The target is peptidyl-tRNA hydrolase from a Candidatus Bathyarchaeota archaeon.

Target sequence: MTEHSECKYKMAIVIRQDLKMGKGKICAQVGHASVSASETARKERNSWWKRWIEEGQCKVVLKVSSEDELLKLESKARRLGLPTTMVRDRGLTQLRPNTLTCIAIGPGPIRTVDTITGQLRLL

Starting minibinder sequence: GNKLSREEREELEEELAALKLLKAFYEEEYREYAADPNKAPSAAEVKRFIEETQARIDAIEEALANQ

The predicted pose of the binder on its target:
Amino acid sequence: MTEHSECKYKMAIVIRQDLKMGKGKICAQVGHASVSASETARKERNSWWKRWIEEGQCKVVLKVSSEDELLKLESKARRLGLPTTMVRDRGLTQLRPNTLTCIAIGPGPIRTVDTITGQLRLL
Amino acid sequence: GNKLSREEREELEEELAALKLLKAFYEEEYREYAADPNKAPSAAEVKRFIEETQARIDAIEEALANQ
Repeated sequence: MTEHSECKYKMAIVIRQDLKMGKGKICAQVGHASVSASETARKERNSWWKRWIEEGQCKVVLKVSSEDELLKLESKARRLGLPTTMVRDRGLTQLRPNTLTCIAIGPGPIRTVDTITGQLRLL
Repeated sequence: GNKLSREEREELEEELAALKLLKAFYEEEYREYAADPNKAPSAAEVKRFIEETQARIDAIEEALANQ
């Protein structure tokens, strides 16, 4: 019998709402971020990854309004030693190629992830 | 100078708070592992993470104190 328990680990995926991506594109970006971040954590923080998988892969999807906000979050996560993942979408038109559309932070301990993303709004 | 900007100080204070939470998490994980040896990581590995996290805490506290 599968038992529900509180998650100790979570992944936070942060989307750029300012890009006004359609729902299908957002879902594709979240999917890419999830797979890439899981692989990164499996390699870099294997014990966290194992616990996160066992707990059911708890995730939240949050939003910001700019590339600068994403870069700031990524920098904070890196300084804490959390796995981080950047997702770039080659289908959007920008001044620079490979537009940064979202990042994933974690999986990592929920309280630590929350210090970075806890004030952000849900998508 | 060598003084931290307001933004740099605020970032270090946030990082410090987060590292203290991370250390507390590792300490709880260590106790959990001791109770169930089938859980990874090993107790020794978790203790190393505690020590590494404490070293980072100490470095930040020293930097803030030198202001």

All structures and binding outcomes here were predicted by a model, and experiments might show something different.

## Design 1: S42D/F49N

S42D/F49N increased predicted affinity and became the running best. Both positions lie in the binder's second helix. Position 42 had no lasting target contact before or after, and N49, like F49, only grazed the target's R45. The contacts did not explain the gain.

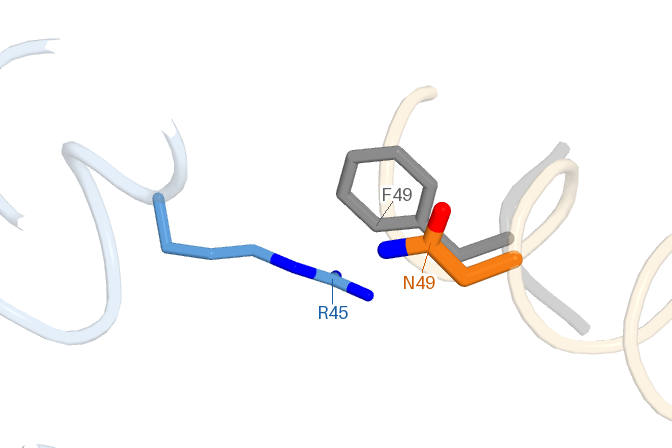
F49N beside target R45, with the old side chain in gray, the new one in orange and the target in blue. Only one of the repeated predictions is pictured each time, with dashes for its possible hydrogen bonds; the text goes by what most predictions agree on, which may be fewer bonds.

## Design 2: L21D

With L21D, computed binding went down, and the mutation was set aside. In the binder's first helix, L21 had brushed target R111 and T115, whereas the aspartate formed a salt bridge with R111. Binder L22 gained packing against target P109, and binder E45 gained hydrogen bonds to target S47. However, binder Y26 lost its hydrogen bond to target R45, which may have outweighed these additions.

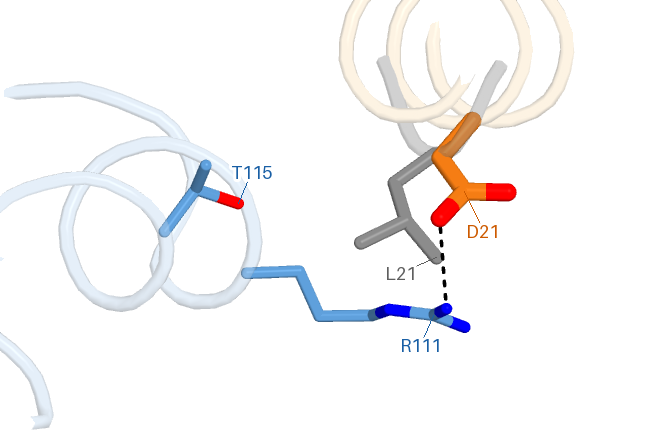
L21D with target R111 and T115.

## Design 3: E11I/L22M

E11I/L22M ranked lower and was dropped. In the first helix, E11 had lightly contacted target R79, while L22 sat at the edge of a largely nonpolar patch formed by target W48, L80, P109 and T112. The model could not place the mutant reliably, leaving the responsible mutation unclear.

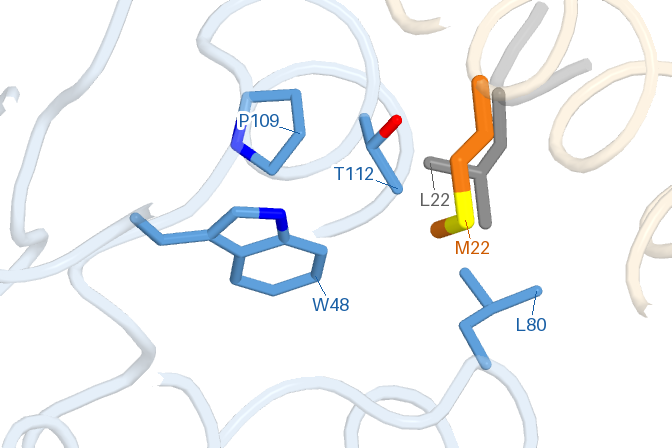
L22M among target W48, L80, P109 and T112.

## Design 4: L22V/F25L

L22V/F25L left predicted affinity about unchanged and was not kept. The binder shifted: V22 packed against target L80 and T112, and L25 lay against target R111, whereas F25 had rested on Y9 and P109. Binder A18 lost its packing on target L80 and T115, but new polar contacts appeared, including a salt bridge from binder E28 to target R111. The smaller hydrophobic pair apparently traded one fit for a comparable one.

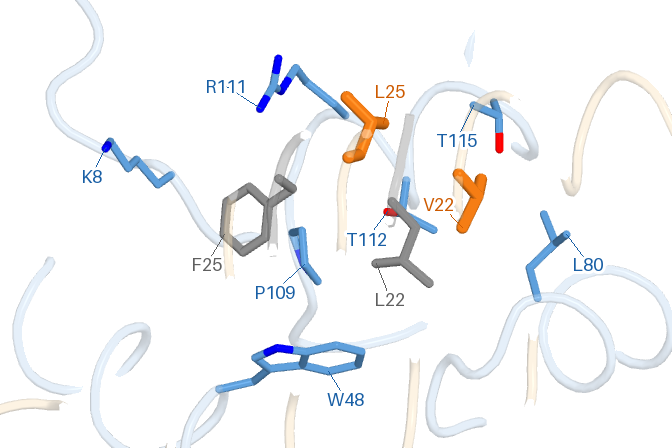
L22V/F25L with nearby target residues including W48, L80, P109, R111 and T112.

## Design 5: L21Q/E29L

L21Q/E29L brought a large predicted loss, so the running best stood. L21 had made only light contact, but E29, further along the first helix, had hydrogen-bonded to target Y9 and formed a salt bridge with target R51. Leucine can do neither, making E29L the likelier cause, though it was not isolated and the mutant had no dependable binding geometry.

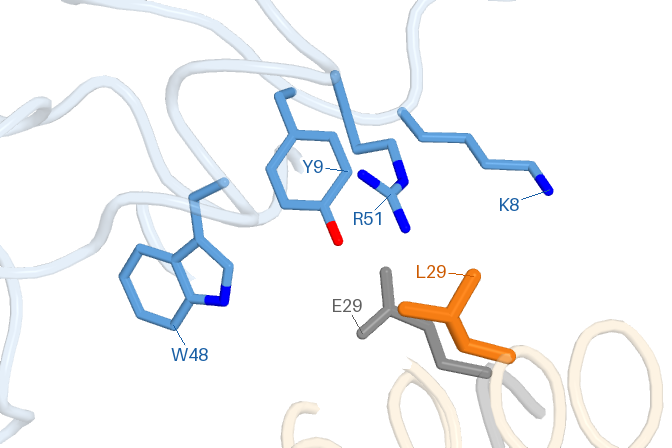
E29L near target K8, Y9, W48 and R51.

## Design 6: K3P/E45K

K3P/E45K ranked higher and was carried forward. Neither binder position, 3 in the N-terminal loop or 45 in the second helix, held a steady target contact before or after. The reason for the improvement was not evident at the interface.

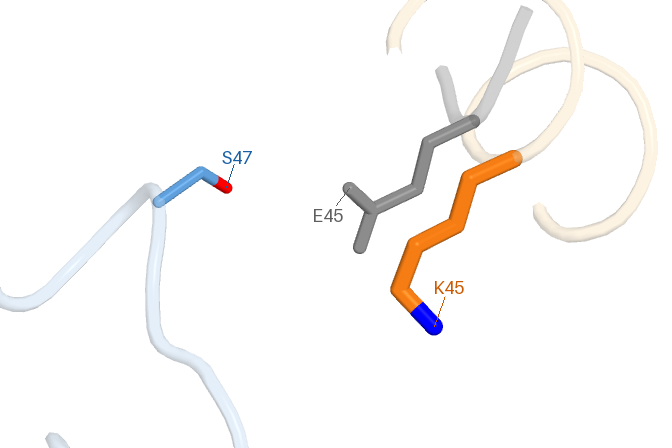
E45K near target S47.

## Design 7: Y26Q/Y30H/I60V

Computed binding went up with Y26Q/Y30H/I60V, the new running best. In the first helix, Y26 had hydrogen-bonded to target R45 and packed against W48, while Q26 only skimmed both. Binder positions 30 and 60 stayed out of steady contact, and binder E14 lost its salt bridge to target K76. These losses did not explain the gain, but showed that the tyrosine's contacts were dispensable in this combination.

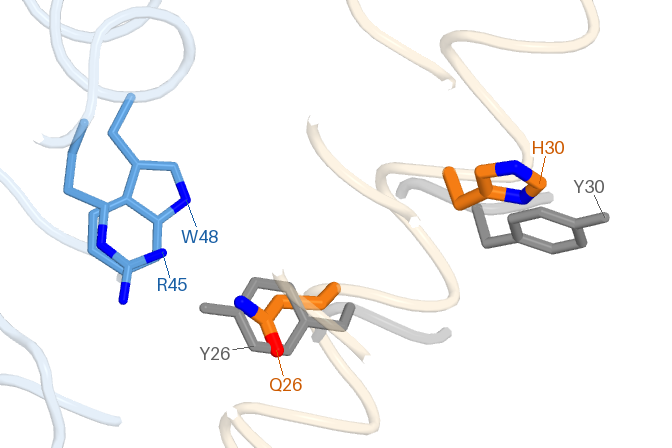
Y26Q and Y30H with target R45 and W48.

## Design 8: L21D

On the updated binder, L21D gave a predicted gain and was kept. Packing against target R111 gave way to a salt bridge. Binder D42 also paired with target K50, although binder K45 and R56 came near the like charges of target K50 and R45, respectively. The same mutation had ranked lower in design 2, so its effect depended on the surrounding sequence, perhaps because there was now no Y26 hydrogen bond to lose.

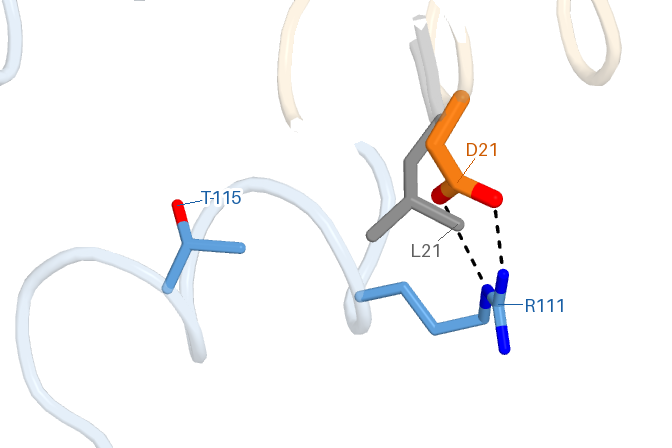
L21D beside target R111 and T115.

## Design 9: E28G

E28G ranked about level with the running best and was not adopted. Neither residue at this first-helix position engaged the target steadily. Glycine tends to destabilize helices, but no cost was apparent here.

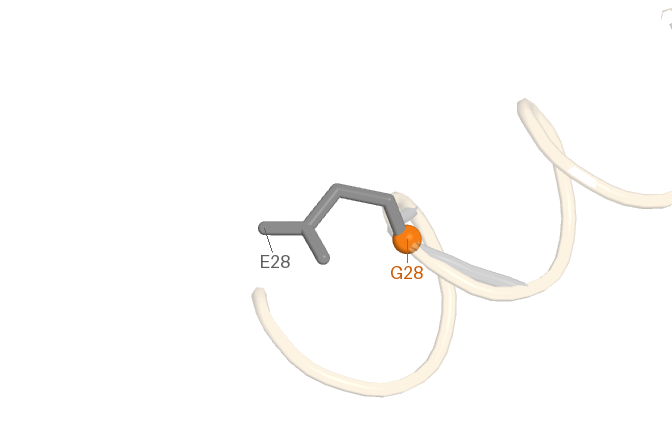
E28G, with no target residue close enough to be drawn.

## Design 10: F25Y

F25Y decreased predicted affinity and was discarded. The tyrosine preserved the ring's packing against target loop residues Y9 and P109 and added a hydrogen bond to Y9. That bond may not have repaid the cost of taking a hydroxyl out of water.

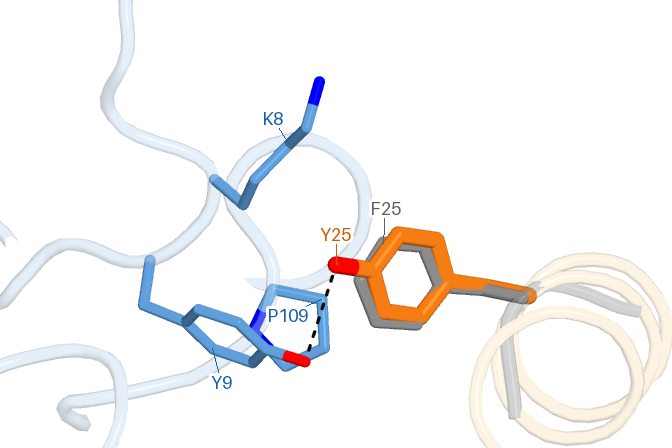
F25Y with target K8, Y9 and P109.

## Design 11: N2P/D21S

Computed binding held steady with N2P/D21S, and the running best stayed. Binder loop position 2 remained without stable contact. S21 gave up the salt bridge and merely brushed target R111, suggesting that the bridge was not essential, unless N2P compensated.

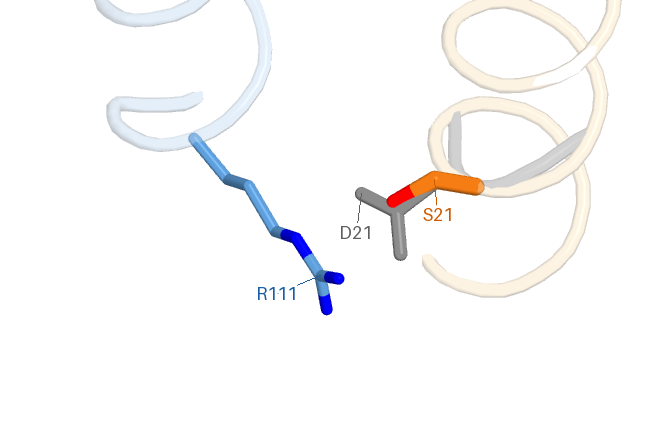
D21S next to target R111.

## Design 12: D42I

D42I produced no clear predicted change and was not retained. The isoleucine lost the salt bridge to target K50 and only grazed S47. Binder R56 also stopped packing against target G81. Meanwhile, binder N49 gained a hydrogen bond to target R45, and binder K45 no longer sat close to target K50, so the effects may have cancelled.

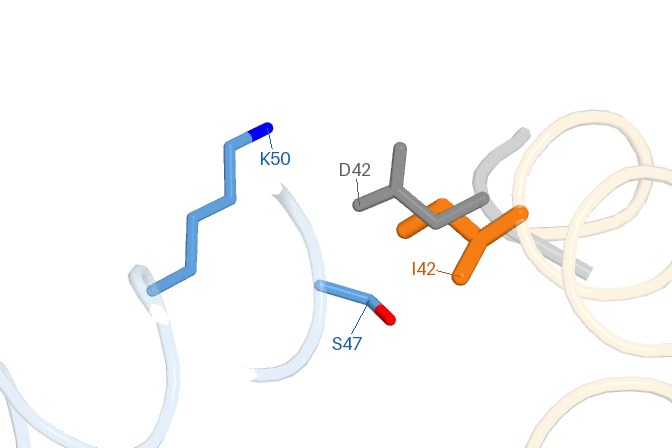
D42I near target S47 and K50.

## Design 13: E29D/N38S

E29D/N38S was less likely to bind, by the model, and was dropped. E29 had by now been hydrogen-bonding to target Y9 and W48. The shorter aspartate kept Y9, lost W48 and paired with target R51, while binder E32 lost its own bridge to R51. Binder loop position 38 made no steady contact either way, so glutamate's longer reach plausibly mattered.

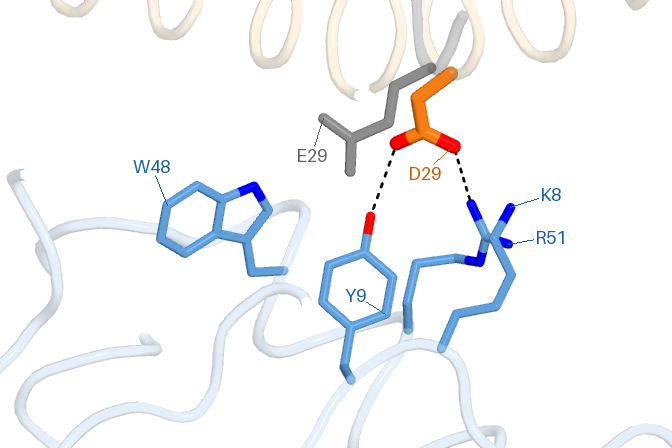
E29D with target K8, Y9, W48 and R51.

## Design 14: E15Q/F25Y/E32R

Predicted affinity fell sharply with E15Q/F25Y/E32R, which was not kept. In the first helix, E15 had packed against and formed a salt bridge with target R79, and E32 had paired with target R51. Neutralizing one acid and reversing the other probably suited these arginines poorly, and F25Y had already ranked lower alone. The model found no trustworthy placement, and the individual effects could not be separated.

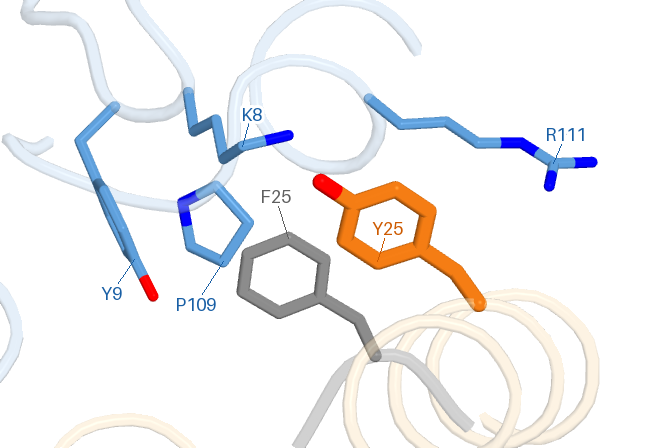
F25Y near target K8, Y9, P109 and R111.

## Design 15: L19F/N49L

L19F/N49L ranked far lower and was discarded. Binder L19 had packed against target L80, while N49 lightly contacted target R45, S47 and W48. A bulkier ring might have crowded the L80 contact, but the mutant's position on the target was too uncertain to tell, and N49L could have contributed.

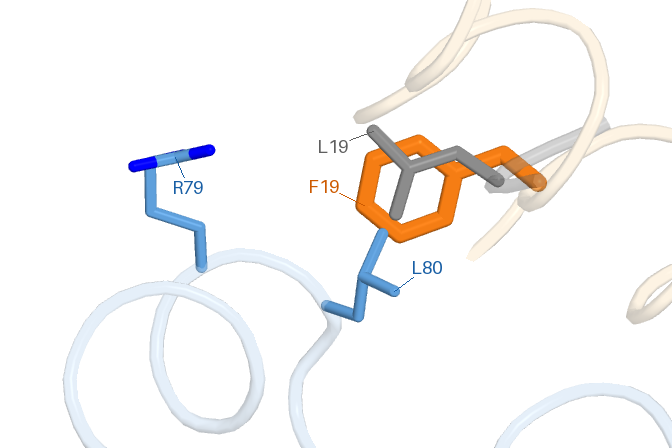
L19F beside target R79 and L80.

## Design 16: E29P

E29P caused a large predicted loss and was not adopted. The hydrogen bonds to target Y9 and W48 disappeared, as did the salt bridge from binder E32 to target R51. Proline lacks both a carboxylate and a backbone NH, so it probably disturbed the first helix as well as removing polar contacts.

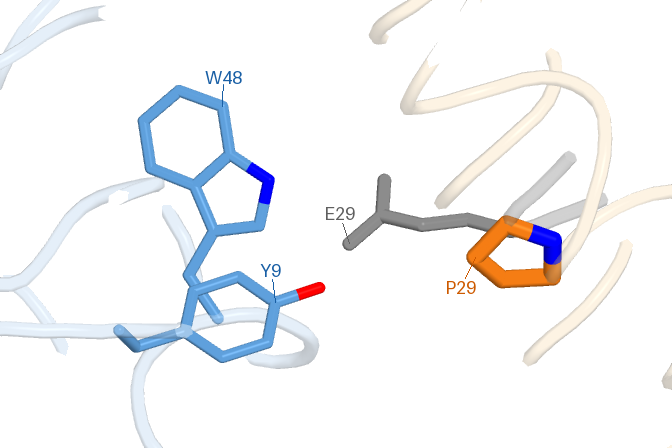
E29P with target Y9 and W48.

## Design 17: L12D/R56W

Computed binding dropped steeply with L12D/R56W, leaving the running best in place. Binder L12 had only skirted target R79. From the second helix, R56 had hydrogen-bonded to the backbone of target R79 and packed against L80 and G81, despite the like charge of target R45 nearby. Tryptophan may have been unable to reproduce that fit, but no reliable complex emerged, and L12D was not tested alone.

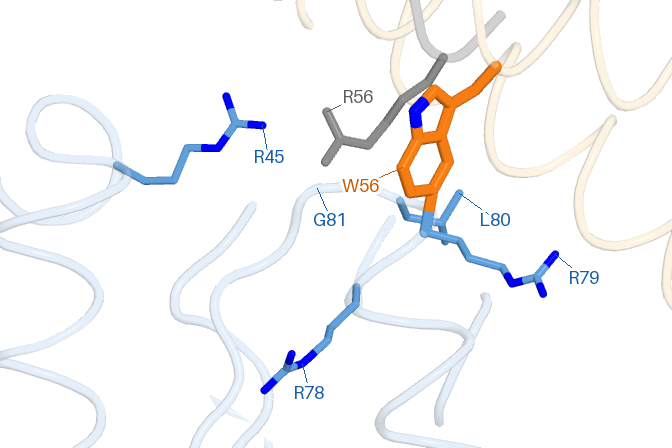
R56W among target R45, R78, R79, L80 and G81.

## Final design and target preferences

Design 8 was the overall best and ranked far higher than the start, with a confidently predicted interface. It carried K3P/L21D/Y26Q/Y30H/S42D/E45K/F49N/I60V.

Final sequence: GNPLSREEREELEEELAALKDLKAFQEEEHREYAADPNKAPDAAKVKRNIEETQARIDAVEEALANQ

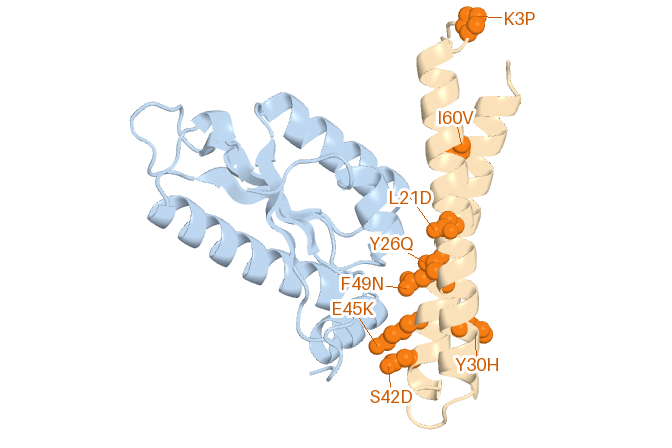
The final complex, with the target in pale blue, the binder in pale orange and side chains that differ from the start as orange spheres.

The predictions favor a nonpolar strip along the binder's first helix: A18 against target L80 and T115, L19 against L80, L22 against W48 and T112, and F25 against Y9 and P109. Smaller hydrophobic residues at 22 and 25 were tolerated together, but tyrosine at 25 was disfavored.

Around that strip, they favor acids facing the target's arginines, with binder E15 at R79, D21 at R111, E32 at R51 and E52 at R45. Binder position 29 appears to need glutamate to reach target Y9 and W48, since every design replacing it ranked lower. In the second helix, R56 supplies packing and a hydrogen bond to the target's R79 backbone, and K45 hydrogen-bonds to target N46. The bridges from binder D21 and D42 looked replaceable.

The predictions argue against proline at binder position 29. Less certainly, because these mutations came in combinations, they also argue against removing the acids at 15 and 32, putting methionine at 22, or placing bulky aromatics at 19 and 56. An added hydrogen bond or salt bridge did not by itself ensure a predicted gain.